Engineer: The target is a CsbD-like domain-containing protein from Pirellulaceae: MNWKQVKRQWPAVQNGIKRTWGKIDEMDLKMIHGERESFIRILAQRYHYTEAVAETKVDQFVACLQPDNESHQLPSWVSQRLQRCWDHVHFTSRR

The starting antibody Fv, numbered sequentially along each chain, is: VH: EVQLQQSGPELVKPGASVKISCKTSGYTQPIALEYWVKQSLGKSLEWIGGNLVATNEITYKQFFKGKATLTVDKSSSTAYMELRSLTSEDSAVYYCARLEMGPEKDEEFWGQGTSVTVSS VL: DIVMTQSQKFMSTSVGDRVSVTCKSSQNVENYVAWYQQKPGQSPKALIYSASNRYSGVPDHFTGSGSGTDFTLTISNVQSADLAEYFCQQYNSPVLTFGGGTKLEIK

Backbone model:
Amino acid sequence: MNWKQVKRQWPAVQNGIKRTWGKIDEMDLKMIHGERESFIRILAQRYHYTEAVAETKVDQFVACLQPDNESHQLPSWVSQRLQRCWDHVHFTSRR
Amino acid sequence: EVQLQQSGPELVKPGASVKISCKTSGYTQPIALEYWVKQSLGKSLEWIGGNLVATNEITYKQFFKGKATLTVDKSSSTAYMELRSLTSEDSAVYYCARLEMGPEKDEEFWGQGTSVTVSS
Amino acid sequence: DIVMTQSQKFMSTSVGDRVSVTCKSSQNVENYVAWYQQKPGQSPKALIYSASNRYSGVPDHFTGSGSGTDFTLTISNVQSADLAEYFCQQYNSPVLTFGGGTKLEIK
């Protein structure tokens, strides 16, 4: 996703965040409100990351997300590689 | 809006290596395939290999494995292709391209091409 | 690798005509086919994606059609500016492949 899509589809993105980062609570999600800089700052605070590390993790998480409500179809190999990217991000971020 | 700017022409000797750059500028989409194409004079387009950007998963056409190496410097938004052990058969124009697979439509951008001439 | 075959290497036509450039894949590629135009001395320009969708700014006299293994780029009301080589490409697999190209001459 790009950040316009993140804002437009924020409820679905929140579900991904909760599954990826269990320390992010509902108040944190309201404070983020689909904003990149807020996401970076709050993630850094909750997980004691540097802002550089948090920025990398936020950008990688968003990049691997597939948009909802698509009329456009992706080739299966693209979707499969994006899913593998998502699984890797999800696994490494649970630590 | 998105533009791909390639490095300039290369004149090189047989056996040398060359590294071609492709810098992306503008507002990009996250689901994108960056790929490289060879075109010898008067011939067809040959796909070399590509990188699905978000994943950093690189695929090569079998013929180009061992000849071409694709790398990315994310901090500068620059992709690189290195060609090794150059011969006269490697003399061609090399293009980078970026297919963006957006939510509603695709967009595709091509670099201006980089001429590589291998001569003794 | 999936082979894309353009059986016609050269085609000759006149301004105002309708021409069809054909492309056949060695296996089913669903609708994941793109078409490119390359004018002499220029980079390729993307015309069509997903077999039938025009890229932004592509004139509507270019029409893509087909699915599975048989694909066609139709150029209606051919203009002198359409003098170019046309390539199909499949992207149904991680290894992309181009057709051999079809050179359109205008007489």

Analyst: All structures and binding outcomes here are computed predictions, not experimental measurements.

Engineer: The first round pairs heavy-chain T55Y with light-chain N92W. The threonine rests against target R81, L82 and C85, while the asparagine grazes target W77. Would the variant hold on more firmly?

Analyst: No, far less firmly, the predictions say. No reliable pose emerges, but the larger rings may crowd the interface.

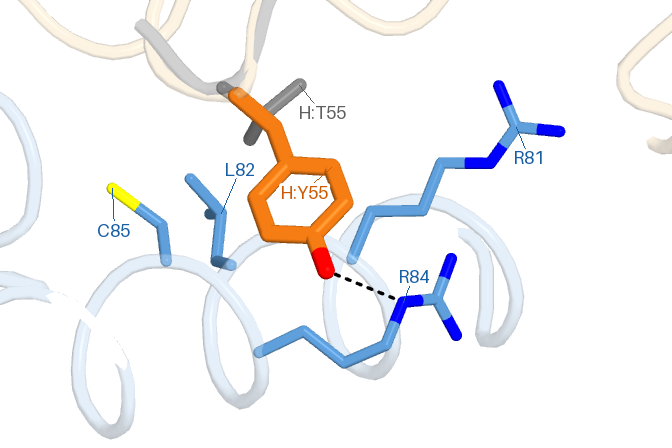
Heavy-chain T55Y beside target R81, L82, R84 and C85, with the old side chain gray, the new one orange and target residues blue. Each close-up shows one of several predicted models, with close polar atoms joined by dashes; the text counts only contacts that most of the models share.

Engineer: Heavy-chain Y27 brushes target N2, and heavy-chain E57 forms salt bridges with target R81 and R84. Is Y27S with E57Q a gain or a loss?

Analyst: A large predicted loss. The pose is uncertain, though neutral glutamine cannot keep those salt bridges, which may contribute.

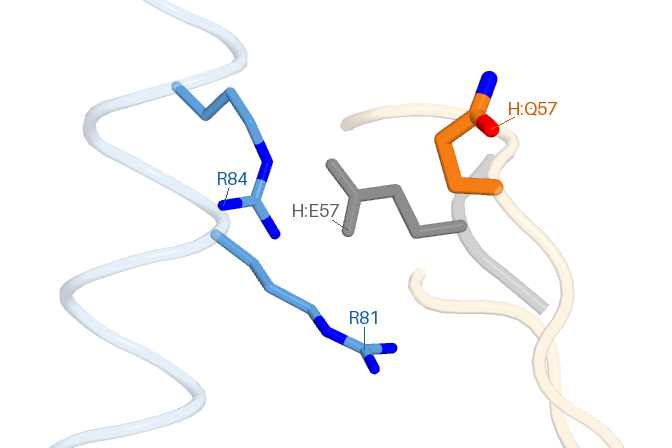
Heavy-chain E57Q, overlaid on the earlier pose, with target R81 and R84.

Engineer: Heavy-chain L52 contacts target V78 and R81, while light-chain Y49 and N92 touch little. True or false: L52R, Y49T and N92S together beat the best design so far.

Analyst: False, predicted binding is far weaker, with no dependable pose. The new arginine might repel target R81.

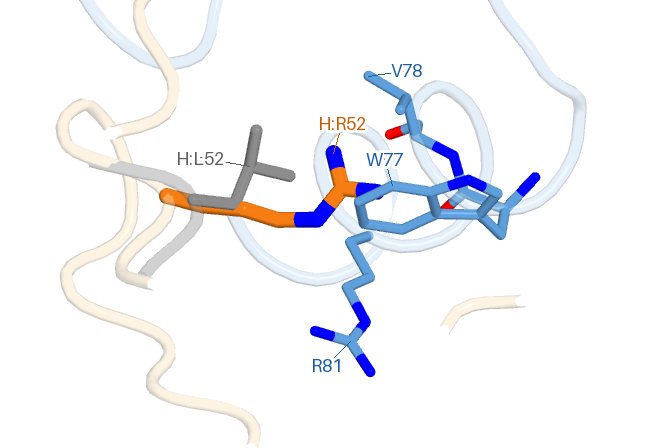
Heavy-chain L52R, overlaid on the earlier pose, with target W77, V78 and R81.

Engineer: Take heavy-chain E57D and M101F with light-chain S93T. The glutamate bridges those target arginines, the methionine contacts target L74 and V78, and the serine's backbone hydrogen-bonds to target W77. Is the hold firmer?

Analyst: No, about as firm in the model. Aspartate bridges only target R81, phenylalanine adds target P75, and threonine keeps the backbone bond. Each largely preserves the old chemistry, perhaps explaining the tie.

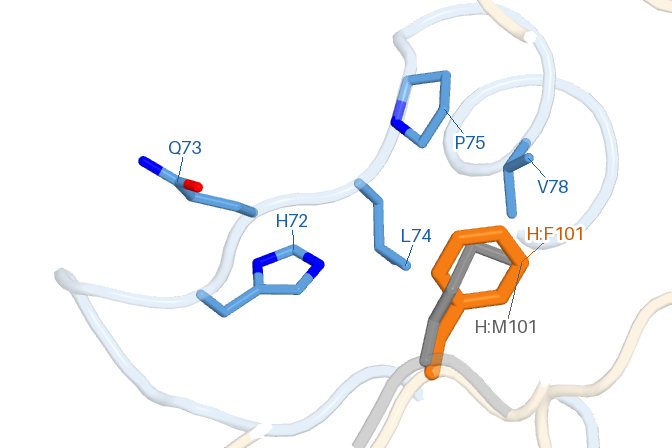
Heavy-chain M101F near target L74, P75 and V78.

Engineer: Heavy-chain L33 lies against target W77. Light-chain Y32 covers target L74 and P75, hydrogen-bonding to the former's backbone. Would L33F with Y32V help or hurt?

Analyst: Neither, by prediction. Phenylalanine still meets target W77, while valine keeps only target P75. The tyrosine's hydrogen bond seems dispensable here.

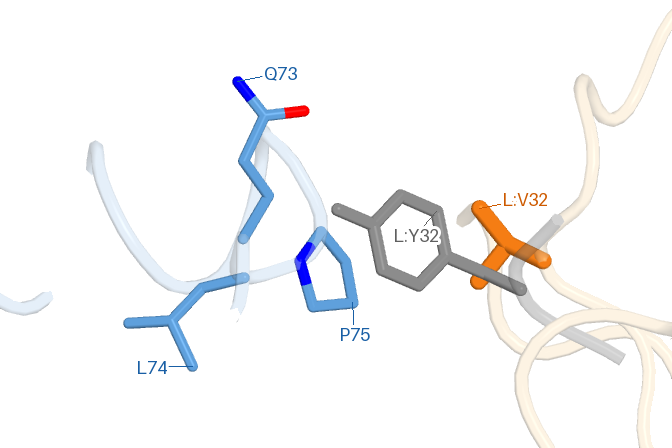
Light-chain Y32V with target Q73, L74 and P75.

Engineer: Heavy-chain L52I and P103Y replace a leucine touching target V78 and R81 and a proline touching target Q5. True or false: this variant comes out ahead.

Analyst: False, a predicted tie. Isoleucine meets target W77, V78 and L82, and tyrosine hydrogen-bonds with target N69 and E70. Heavy-chain E57 loses its salt bridge to target R81, possibly offsetting those additions.

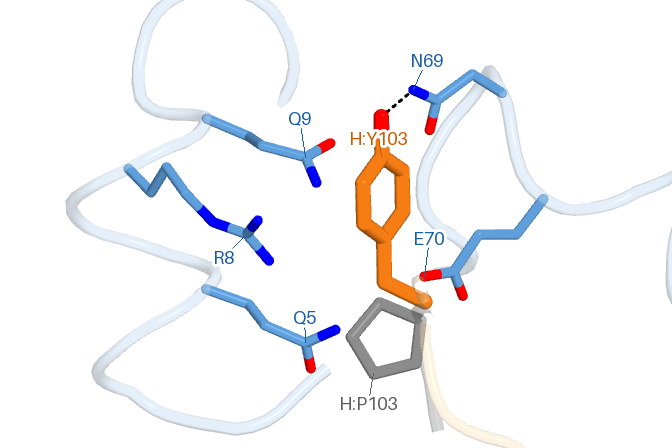
Heavy-chain P103Y near target Q5, N69 and E70.

Engineer: Heavy-chain T55H, by target R81, L82 and C85, comes with light-chain Y32L and Y91R. Both tyrosines contact target P75. Does the grip tighten?

Analyst: No, it is expected to loosen. With no trustworthy pose, one guess is that target P75 loses its aromatic cover.

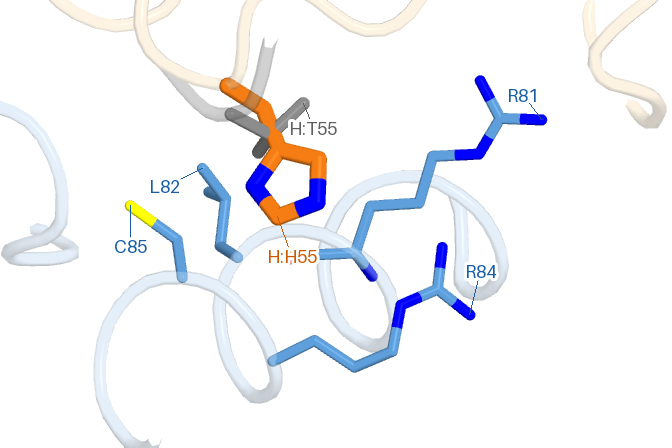
Heavy-chain T55H with target R81, L82, R84 and C85.

Engineer: Heavy-chain G102 skims target E70 and H72, and light-chain P94 sits against target W77 and R81. Gain or loss for G102H with P94W?

Analyst: A computed loss, without a reliable pose. Replacing glycine and proline with bulky residues could distort both CDR3 loops.

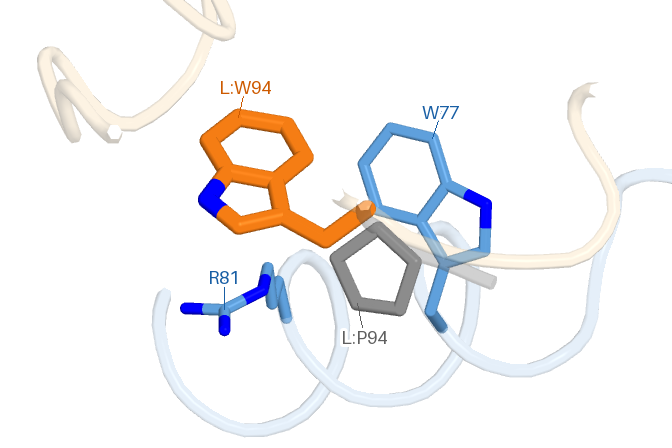
Light-chain P94W with target W77 and R81.

Engineer: Next come heavy-chain A54L and P103G with light-chain Y32F. Alanine touches target A63, proline target Q5, and tyrosine target L74 and P75. True or false: they outperform the starting design, still the best so far.

Analyst: True, predicted binding improves, and all three carry forward. Leucine spans target A63, L82 and C85, glycine's backbone hydrogen-bonds to target H72, and phenylalanine covers target Q73, L74 and P75. Broader nonpolar packing may outweigh the contacts lost nearby, but no substitution earns sole credit.

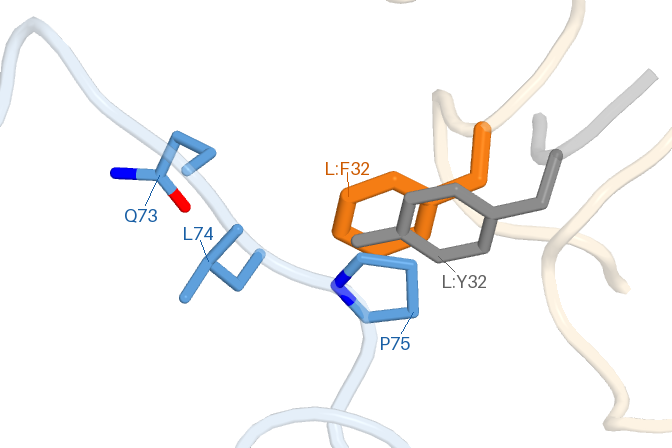
Light-chain Y32F with target Q73, L74 and P75.

Engineer: Heavy-chain Y27 grazes target N2, heavy-chain G103 bonds to target H72, and heavy-chain D106 now hardly reaches that histidine. Would Y27N, G103H and D106L bind more firmly?

Analyst: No, far less firmly in the model. Asparagine makes no lasting contact, the new histidine's backbone bonds to target S71, and leucine meets target H72. These contacts don't explain so large a drop.

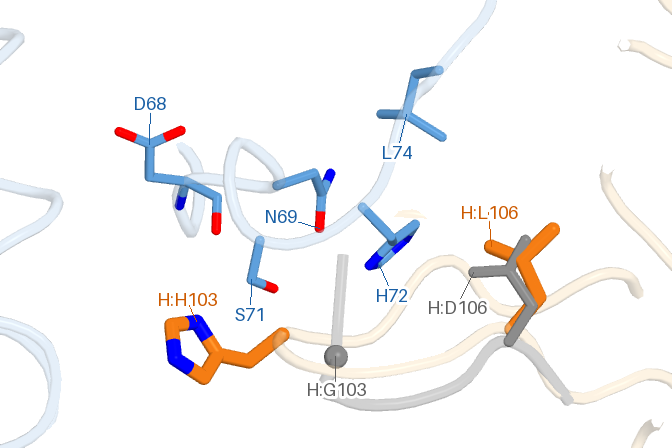
Heavy-chain G103H and D106L near target S71 and H72, with the old binder overlaid on the new pose.

Engineer: Heavy-chain P30L and L33F alter residues touching target M1 and W77 respectively, and light-chain F32S replaces the ring over target Q73 to P75. Gain or loss?

Analyst: A large predicted loss, with no settled pose. Heavy-chain L33F appears in an earlier tie, so suspicion falls on losing proline's rigidity or the light-chain ring's packing.

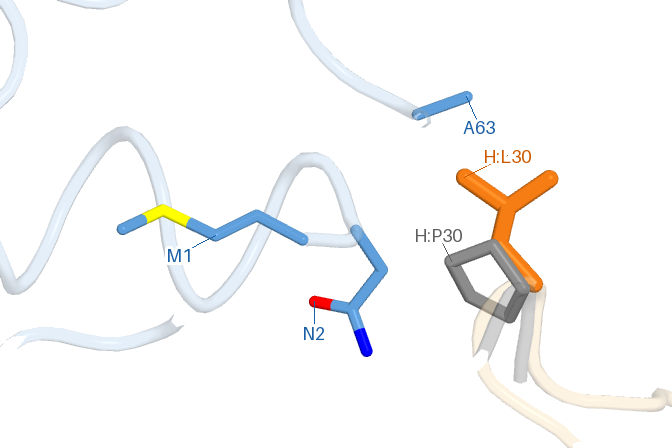
Heavy-chain P30L, overlaid on the earlier pose, with target M1, N2 and A63.

Engineer: Now light-chain F32S replaces that same ring, while heavy-chain E57I replaces the partner of target R81 and R84. True or false: this beats the best design so far.

Analyst: False, it is predicted to fall far behind. The pose is unresolved, and losing either the charge or the ring could be responsible.

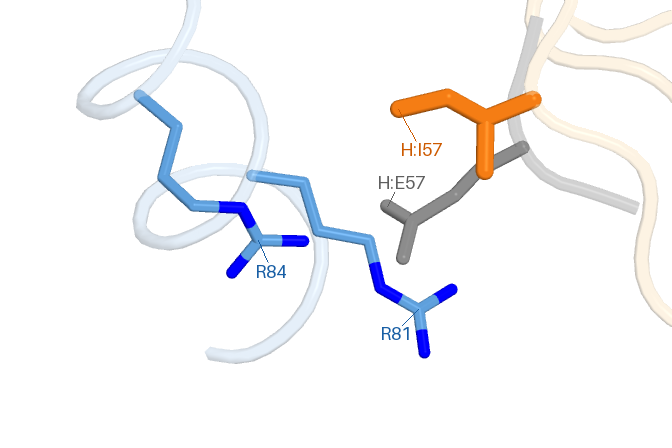
Heavy-chain E57I, overlaid on the earlier pose, with target R81 and R84.

Engineer: Heavy-chain I31 leans on target L82, and light-chain E30 has no consistent contact. Would I31R with E30G hold more firmly?

Analyst: Yes, according to the predictions, and both are kept. Arginine retains target L82, adds target P67, hydrogen-bonds to target Q66 and forms a salt bridge with target E70. Its long stem and charged tip seem suited to this mixed patch. Heavy-chain Y27 also gains bonds to the backbone of target W3 and K4, and the glycine may contribute indirectly.

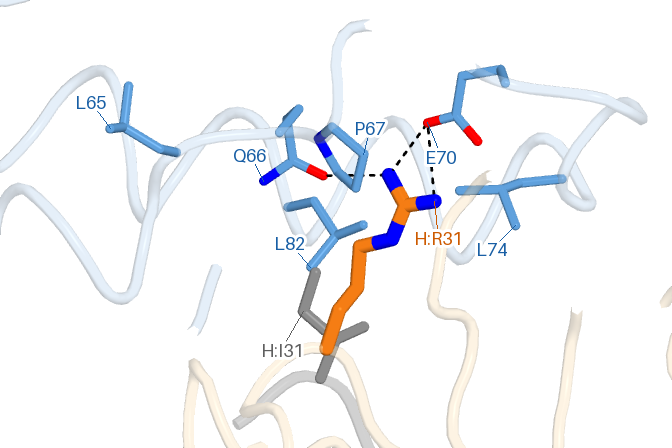
Heavy-chain I31R near target Q66, P67, E70 and L82.

Engineer: Heavy-chain R31I reverts that arginine, and light-chain F32Y restores the hydroxyl on the ring over target Q73 to P75. Gain or loss?

Analyst: A large computed loss, with no dependable pose. Losing the arginine's polar contacts is a plausible cause, though the hydroxyl could also matter.

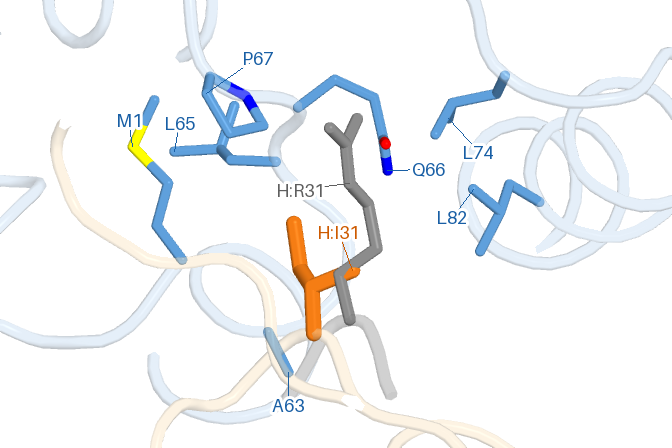
Heavy-chain R31I, overlaid on the earlier pose, near target Q66, P67 and L82.

Engineer: Light-chain Y49, in the framework, now rests on target H72, and light-chain S50 brushes target H72 and Q73. True or false: Y49M with S50R does better.

Analyst: False, modelled binding is far worse. Methionine loses steady contact, although arginine engages target H72 and Q73. Heavy-chain Y27 also lets go of the target's N-terminal residues, suggesting a costly shift across the interface.

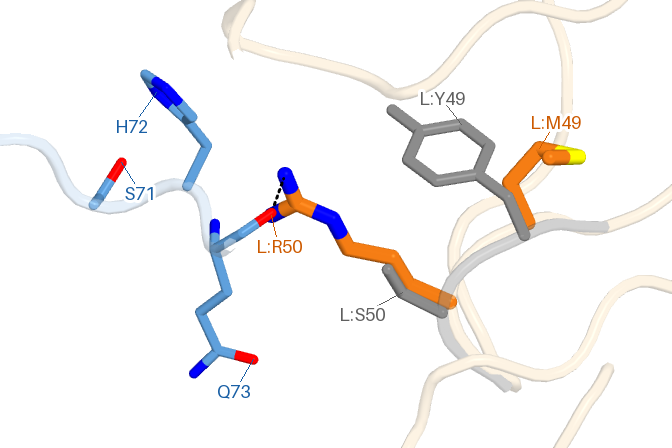
Light-chain S50R and Y49M near target S71, H72 and Q73, with the old binder overlaid on the new pose.

Engineer: Consider heavy-chain E104V with light-chain N53D and P94Q. Glutamate hydrogen-bonds to target N69 and S71, asparagine skims target H72, and proline contacts target W77 and R81. Is the hold firmer?

Analyst: No, it is predicted to weaken. Valine keeps only the backbone bond to target S71, aspartate stays peripheral, and glutamine touches target W77 and bonds to target R81. Losing target N69 or proline's rigidity may be the cost.

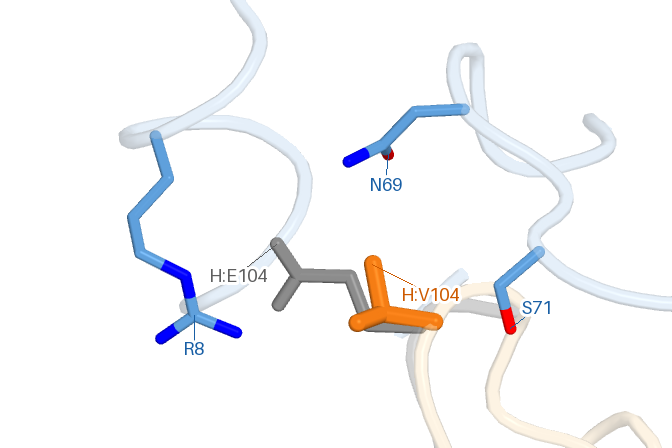
Heavy-chain E104V with target R8, N69 and S71.

Engineer: Heavy-chain R31 engages target Q66, P67, E70 and L82, and heavy-chain E57 bridges target R81 and R84. Is R31I with E57D a gain or a loss?

Analyst: A large predicted loss. Isoleucine keeps only target L82, and aspartate bridges only target R84. Since heavy-chain E57D features in an earlier tie, removing the arginine is the likelier cause.

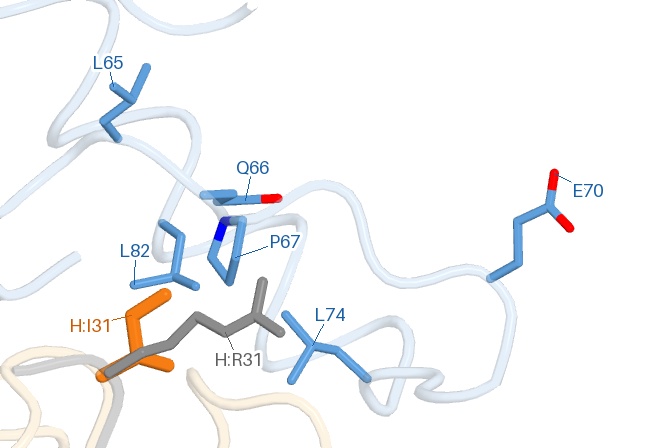
Heavy-chain R31I near target Q66, P67, E70 and L82.

Engineer: Which design is best overall?

Analyst: The one carrying heavy-chain I31R, A54L and P103G with light-chain E30G and Y32F, predicted to bind far better than the start, in a confidently modelled pose: VH: EVQLQQSGPELVKPGASVKISCKTSGYTQPRALEYWVKQSLGKSLEWIGGNLVLTNEITYKQFFKGKATLTVDKSSSTAYMELRSLTSEDSAVYYCARLEMGGEKDEEFWGQGTSVTVSS VL: DIVMTQSQKFMSTSVGDRVSVTCKSSQNVGNFVAWYQQKPGQSPKALIYSASNRYSGVPDHFTGSGSGTDFTLTISNVQSADLAEYFCQQYNSPVLTFGGGTKLEIK

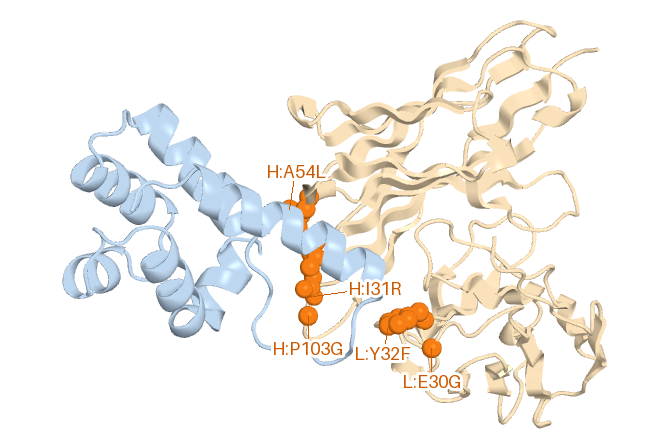
The final complex, with the target pale blue, the binder pale orange and side chains that differ from the start as orange spheres.

Engineer: What does this target want from a binder?

Analyst: The predictions favor complementary charges: heavy-chain R31 facing target E70, and an acid at heavy-chain 57 facing target R81 and R84. They also favor nonpolar packing, with heavy-chain L54 against target A63, L82 and C85, light-chain F32 over target L74 and P75, and heavy-chain L33 with light-chain Y91 and P94 around target P75 and W77. Heavy-chain Y27 secures the target's N-terminus, while heavy-chain G103 and E104 and light-chain Y49 hold the target loop from N69 to H72.

They disfavor bulky rings at heavy-chain 55, uncharged residues at heavy-chain 57, serine at light-chain 32, and replacing heavy-chain R31 or light-chain P94. Because every round combines substitutions, each individual preference remains an inference.